# A nanobody against a Bacillota redox protein

The target is a C_GCAxxG_C_C family redox protein from Bacillota.

Target sequence: MDDMALEARSRAGNKFKDGLNCSESILHAFNEMMNNPLNPESLKMATGFGGGLGHAGCMCGALTGSVMILGLLKGRLDPTQSREPGYDAAHDFHDRFSNENGGTCCRVLNPHEFDSPEHLRRCLKLTGGTAKLLMEFIQEKDLVDSEFAWTV

Starting nanobody, numbered sequentially along the chain: QVQLQESGGGLVQAGGSLRLSCAASGRTSSLYAMGWFRQAPGKEREFVAAVNLVFDTTYYADSVKGRFTISRDNAKNTVFLQMNSLKPEDTAVYYCAGLSEYESPRTESLYSYWGKGTQVTVSS

The two are predicted to dock like this:
Amino acid sequence: MDDMALEARSRAGNKFKDGLNCSESILHAFNEMMNNPLNPESLKMATGFGGGLGHAGCMCGALTGSVMILGLLKGRLDPTQSREPGYDAAHDFHDRFSNENGGTCCRVLNPHEFDSPEHLRRCLKLTGGTAKLLMEFIQEKDLVDSEFAWTV
Amino acid sequence: QVQLQESGGGLVQAGGSLRLSCAASGRTSSLYAMGWFRQAPGKEREFVAAVNLVFDTTYYADSVKGRFTISRDNAKNTVFLQMNSLKPEDTAVYYCAGLSEYESPRTESLYSYWGKGTQVTVSS
Repeated sequence: MDDMALEARSRAGNKFKDGLNCSESILHAFNEMMNNPLNPESLKMATGFGGGLGHAGCMCGALTGSVMILGLLKGRLDPTQSREPGYDAAHDFHDRFSNENGGTCCRVLNPHEFDSPEHLRRCLKLTGGTAKLLMEFIQEKDLVDSEFAWTV
Repeated sequence: QVQLQESGGGLVQAGGSLRLSCAASGRTSSLYAMGWFRQAPGKEREFVAAVNLVFDTTYYADSVKGRFTISRDNAKNTVFLQMNSLKPEDTAVYYCAGLSEYESPRTESLYSYWGKGTQVTVSS
């Protein structure tokens, strides 16, 4: 197992235990590992994705948080640039997430009442596991970029 | 709602120990964390220690790490703060607090329930 993937799992899990939601935990953990490229105010963007869009039940915040990180690596700022690199990364990761976990919606992945102890314990596992999967995906796709001074 | 009652405060010489207790009653199943905060005369209230009741994770202010230990009983309705190697700087009113939202256990403003406080005085 790769040291960076285990570090990602640990950081995201600890963020979740500290009270962040699954989307925030992924975003904050990877922002740290990428040497904090995001403006601190931008981290607020993840809050609404928790609980499948504020407890609406879909889409899982660990997945949407991961796609935000892939956006840093493969996204675009200008419509004259191709959107396909970002689309391809998101689609491929979506499929890996779904295959690994058996779905993409909180309602399916975690059928317990929102914020019950059982729901939180399962969400911790999902969040940590997804952070690990995302880091493995990033490394497999050669998406570790010298622009970001990755740390362990 | 939730009621919190502190006990165990008192006067102790520097280097000594005290054990604070906080008994929770009422709708205690609504709590995600319990914590201790303290306020010295003329100072802002500050975080001391907390325990996450879902994951059993403990949190400590840097000033008390290695000297203070937070724990809870099997019923999870009582939280204890074991304070060892006490210093005059630890003199304060110690408040027990209960967190009813899944939020950071370190952040004072997020706690909804508060005890009346218990005085701890450490003499040199």

Every structure and binding outcome here is computed, and none is measured.

## The CDR2 loop

The first step changes the binder by V54T in CDR2 and P105L in CDR3. The starting design has no reliably placed complex, so neither old residue has known contacts. Against the start, predicted binding is weaker. The variant has no dependable pose either, and the two changes cannot be judged separately.

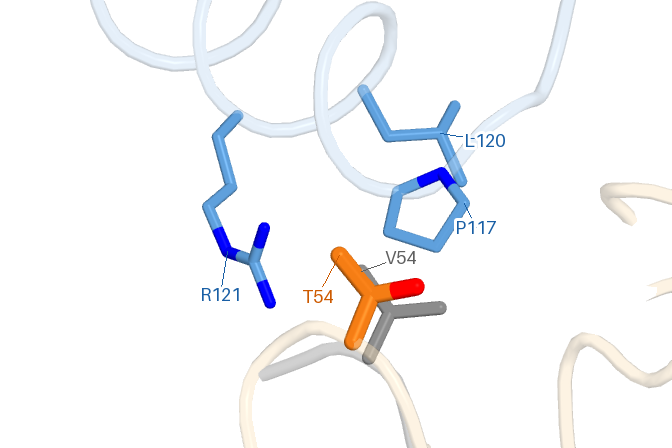
Binder V54T near target P117, L120 and R121, with the old side chain gray, the new one orange and target residues blue. In every panel, a dashed line is a polar contact in that particular model; some don't hold up in repeat predictions, and the text doesn't count them.

Next, V54M replaces the same valine with a longer, flexible side chain. Once it is in the sequence, affinity is expected to be lower. The placement stays uncertain, leaving no contacts to explain why.

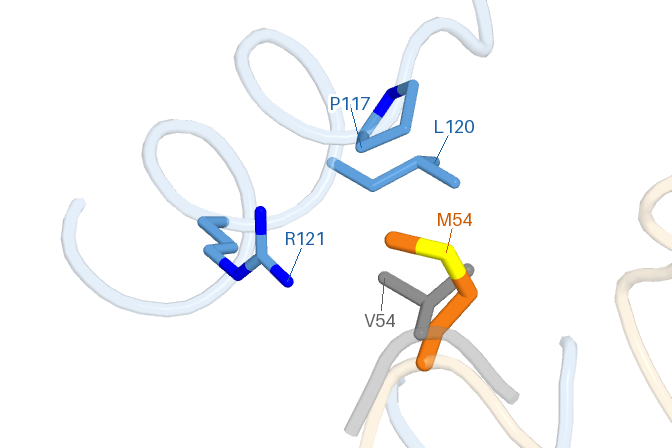
Binder V54M near target P117, L120 and R121.

Under V54P, which puts a backbone-constraining ring in that valine's place, the modelled interface becomes weaker. Again no clear pose emerges. Proline may restrict the loop unfavorably, though that is only an inference.

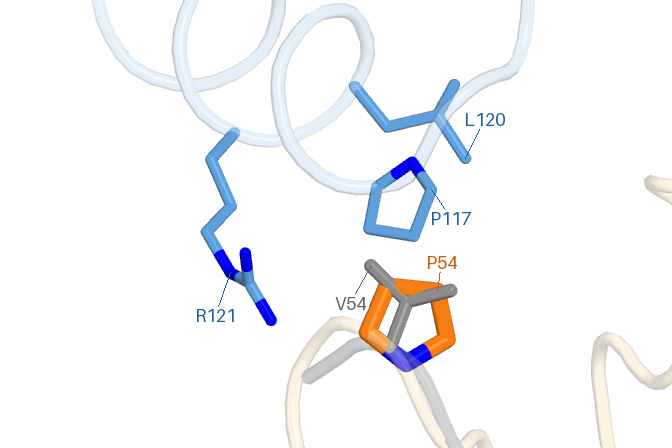
Binder V54P near target P117, L120 and R121.

Two changes are then made to the starting CDR2, still without known contacts: V54I/T57K. The predicted outcome is an improvement, and this becomes the running best. A defined pose appears, with binder I54 resting against target P117 and L120 and binder K57 forming a salt bridge with target D18. Nonpolar packing and charge pairing both plausibly help, but this step cannot divide the credit.

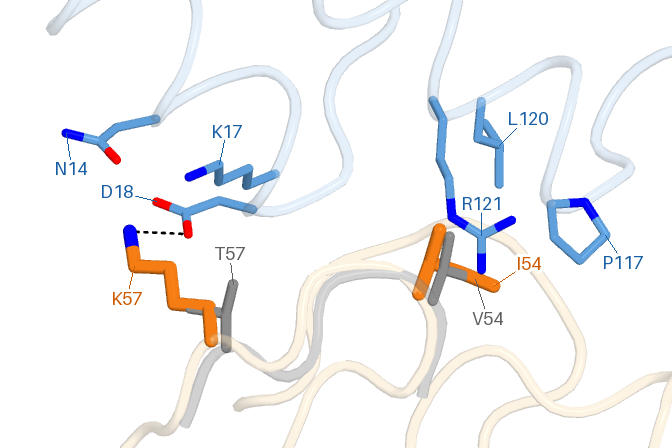
Binder V54I/T57K with target N14, K17, D18, P117, L120 and R121.

## Around target K17 and D18

Y59F/P105L alters a binder tyrosine that lies against target D18 and hydrogen-bonds to it and to the K17 backbone, along with a proline that only grazes D18. Compared with the running best, predicted binding is weaker. F59 still leans on D18 but makes neither hydrogen bond, and L105 has no lasting target contact.

Elsewhere, binder N52 loses its bond to the target K17 backbone. Binder Y102 loses its bond to the target F16 backbone and its contact with G19, while gaining contact with D115. Removing the Y59 hydroxyl may loosen this polar network, although P105L could also contribute.

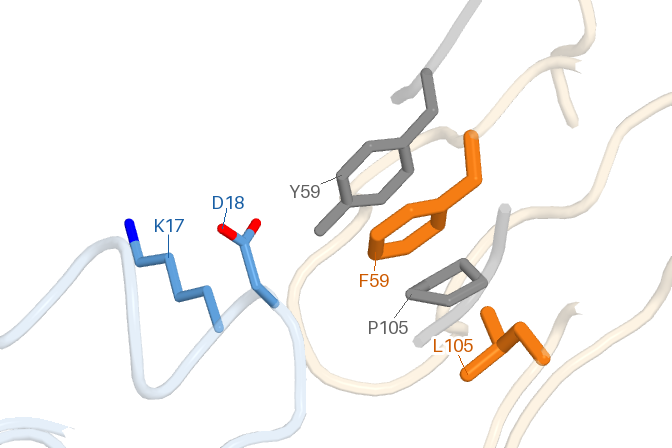
Binder Y59F/P105L beside target K17 and D18.

N52Y replaces the binder asparagine that hydrogen-bonds to the target K17 backbone. With this change in the sequence, expected affinity is much lower. The complex can no longer be placed with confidence. A short amide can bond to a backbone at close range, and a bulky ring probably cannot fit the same space.

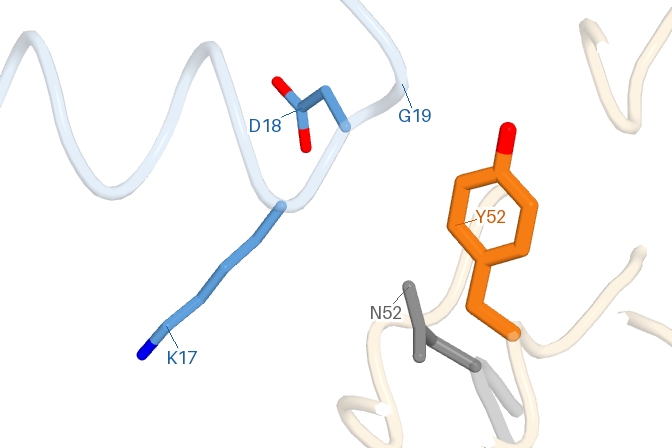
Binder N52Y near target K17, D18 and G19.

S104R lengthens a CDR3 residue that only brushes target D18. Under it, the modelled interface becomes weaker. R104 makes a backbone-to-backbone hydrogen bond with D18, but no salt bridge. The contacts do not explain the decline, though they show that an arginine near an aspartate need not pair with it.

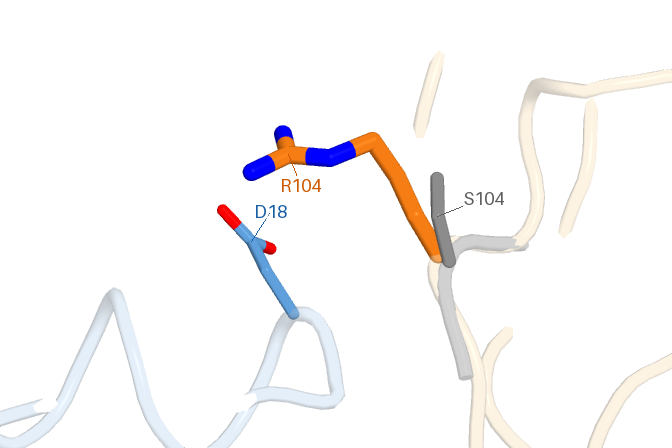
Binder S104R beside target D18.

## The surface around target L120

The next change is F55L, at a CDR2 ring that nestles against target F16, K17, L120, R121 and L124. The predicted outcome for binding is a steep decline. No reliable pose remains. Leucine is also nonpolar, so the likely shortfall is size and shape: a broad, flat ring can span these helical residues in a way that a smaller branched group cannot.

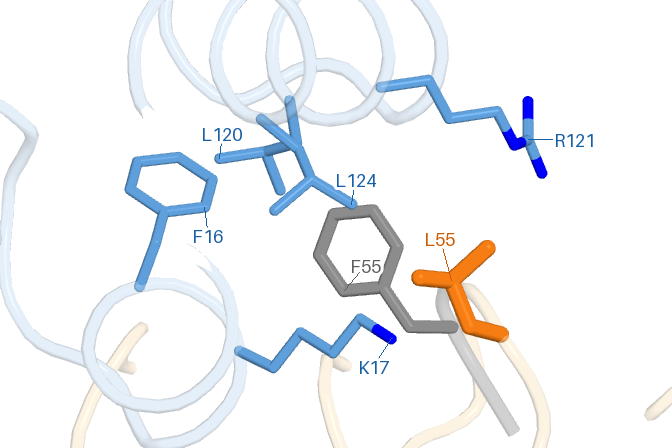
Binder F55L, overlaid on the running best's pose, with target F16, K17, L120, R121 and L124.

Y32N/P105L replaces a CDR1 tyrosine that hydrogen-bonds to the target D115 backbone and lies against L120, together with the proline at the edge of target D18. Relative to the running best, predicted binding is far weaker. The pose becomes uncertain. Losing the tyrosine's reach and packing is a plausible cause, but its share cannot be separated from that of P105L.

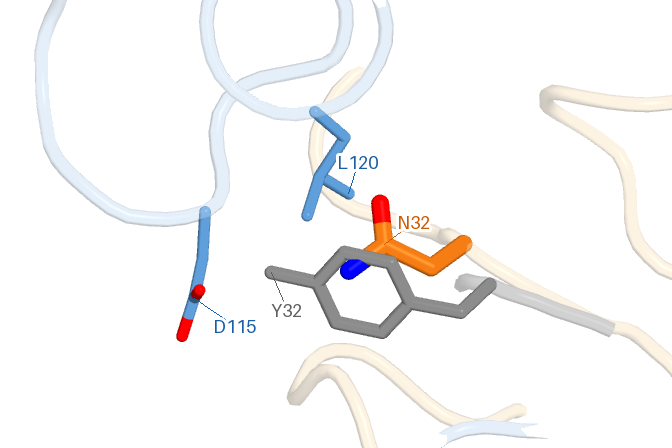
Binder Y32N near target D115 and L120.

I54M exchanges the binder isoleucine that sits against target P117 and L120. Once it is in place, computed affinity is lower. The defined pose is lost even though binder K57 remains, so the lysine does not secure it regardless of what occupies position 54. Isoleucine probably offers a good fit, with more nonpolar surface than valine, threonine or proline and less flexibility than methionine.

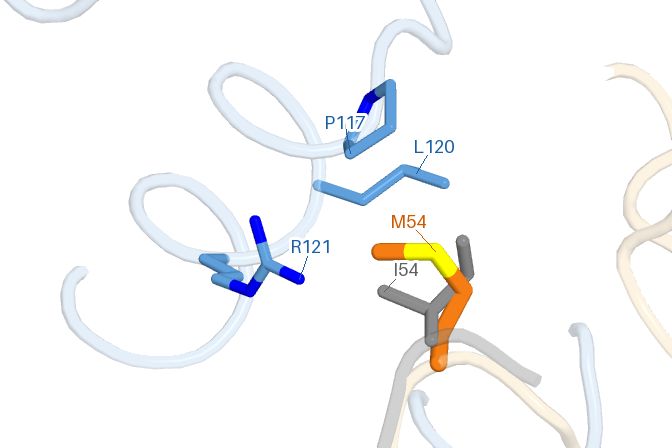
Binder I54M near target P117, L120 and R121.

F55L/Y102I removes two binder rings. F55 covers the target patch from F16 to L124, while Y102 hydrogen-bonds to the target F16 backbone and contacts G19 and L120. Under this pair, the modelled interface becomes much weaker, with no trustworthy placement. Isoleucine cannot supply the tyrosine's hydroxyl, but F55L alone already causes a large predicted loss, so the cost of Y102I is unknown.

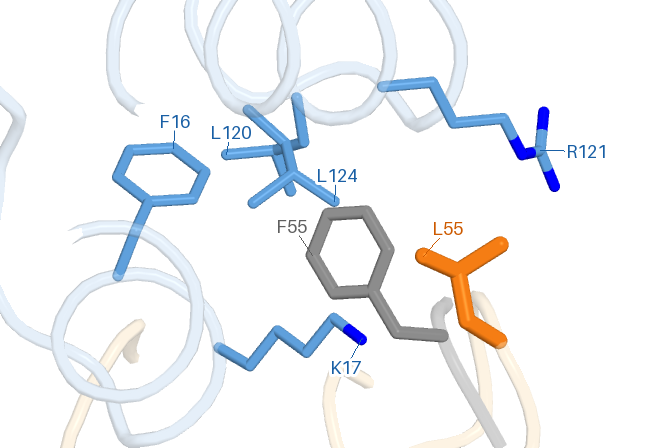
Binder F55L, overlaid on the running best's pose, among target F16, K17, L120, R121 and L124.

## CDR1, CDR3 and the target loops

Another pair of changes is made to the binder: Y32E/E103D. Y32 engages target D115 and L120, whereas E103 only skims target D18 and G19. The predicted result is a large decline. The complex has no settled pose. Glutamate at 32 removes a ring and may bring negative charge near target D115, while aspartate at 103 keeps an acid near D18. Either change could contribute.

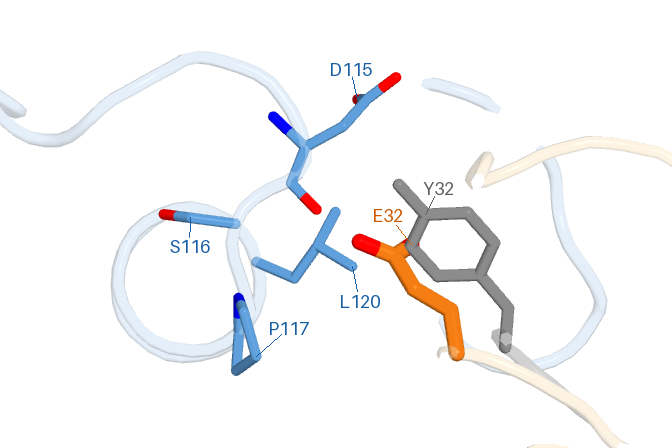
Binder Y32E near target D115, S116, P117 and L120.

E103S puts a small, neutral side chain in place of that glutamate at the fringe of target D18 and G19. Against the running best, predicted binding is stronger, and the change is carried forward with V54I/T57K. S103 touches the same two residues just as lightly, so its contacts do not explain the gain. Relief of repulsion from D18 is a reasonable inference.

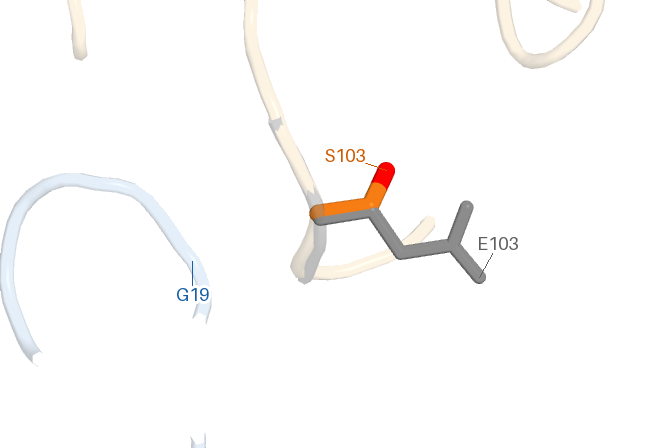
Binder E103S beside target G19.

Y32N now comes alone, on a running best whose Y32 hydrogen-bonds to the target D115 backbone and rests against D115 and L120. With it in the sequence, expected affinity is lower. N32 hardly reaches L120 and no longer engages D115. Binder Y102 gains contact with target F16 but loses a hydrogen bond that the running best makes to the K17 backbone. Asparagine is apparently too short to replace tyrosine, whose ring provides packing while holding its hydroxyl out toward the target loop.

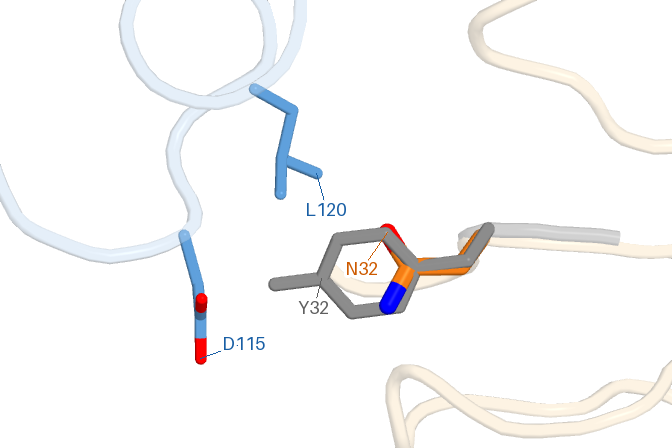
Binder Y32N with target D115 and L120.

Y32G/F55S strips the binder of the ring against target D115 and L120 and the ring against target F16, K17, L120, R121 and L124. Under these changes, the modelled interface becomes far weaker. No dependable pose survives. Glycine and serine probably leave much of that surface uncovered, in keeping with the other replacements at both positions, though their separate costs are unknown.

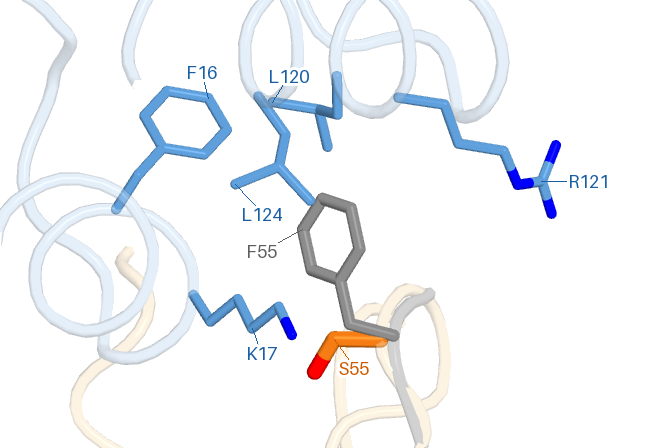
Binder F55S, overlaid on the running best's pose, with target F16, K17, L120, R121 and L124.

A change is made in CDR3, P105Q, where the proline only grazes target D18. The predicted outcome is an improvement, and the change is kept. Q105 makes glancing contact with target K17, D18 and G19, too little to explain the gain. A polar side chain may suit this edge. Leucine here appears only alongside other changes, so simply freeing the backbone from proline cannot be ruled out as the cause.

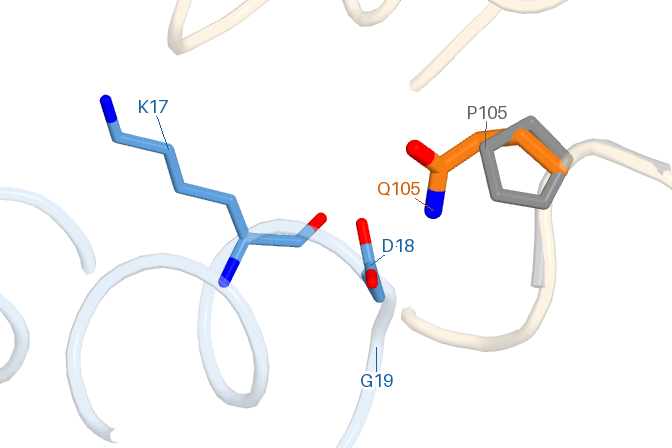
Binder P105Q beside target K17, D18 and G19.

## The interface as a whole

The best design overall carries V54I/T57K/E103S/P105Q. It is predicted to bind far better than the start, with moderate confidence in the modelled interface.

Final sequence: QVQLQESGGGLVQAGGSLRLSCAASGRTSSLYAMGWFRQAPGKEREFVAAVNLIFDKTYYADSVKGRFTISRDNAKNTVFLQMNSLKPEDTAVYYCAGLSEYSSQRTESLYSYWGKGTQVTVSS

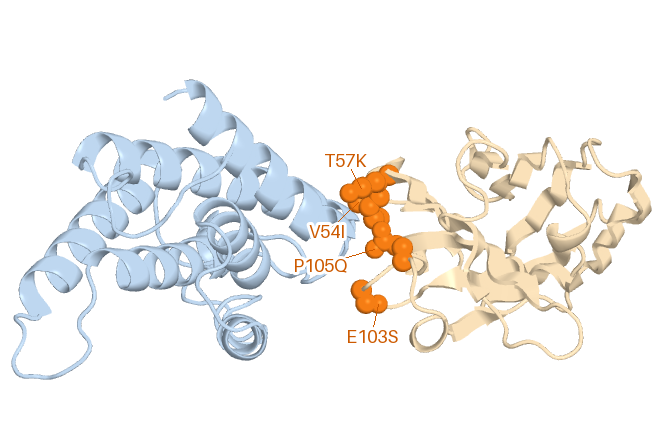
The whole final complex, with the target pale blue, the binder pale orange and side chains that differ from the start as orange spheres.

The predictions favor shaped nonpolar groups around target L120: a phenylalanine at binder 55 that also reaches F16, K17, R121 and L124, and an isoleucine at 54 that also meets P117. Tyrosines at binder 32 and 102 share L120 while bonding to target backbone, the first at D115 and the second at F16 and K17. The support for Y102 comes from its contacts, since it is never changed alone.

Around target K17 and D18, the favored binder groups are polar: a compact asparagine at 52 for the K17 backbone, and a lysine at 57 and a tyrosine hydroxyl at 59 for D18, although neither of those two is tested in isolation. At the CDR3 edge, neutral polar residues are preferred, with serine at 103 and 104 and glutamine at 105.

The predictions argue against shrinking the rings at binder 32 and 55, adding bulk at 52, putting methionine or proline at 54, keeping an acid at 103, and placing arginine at 104.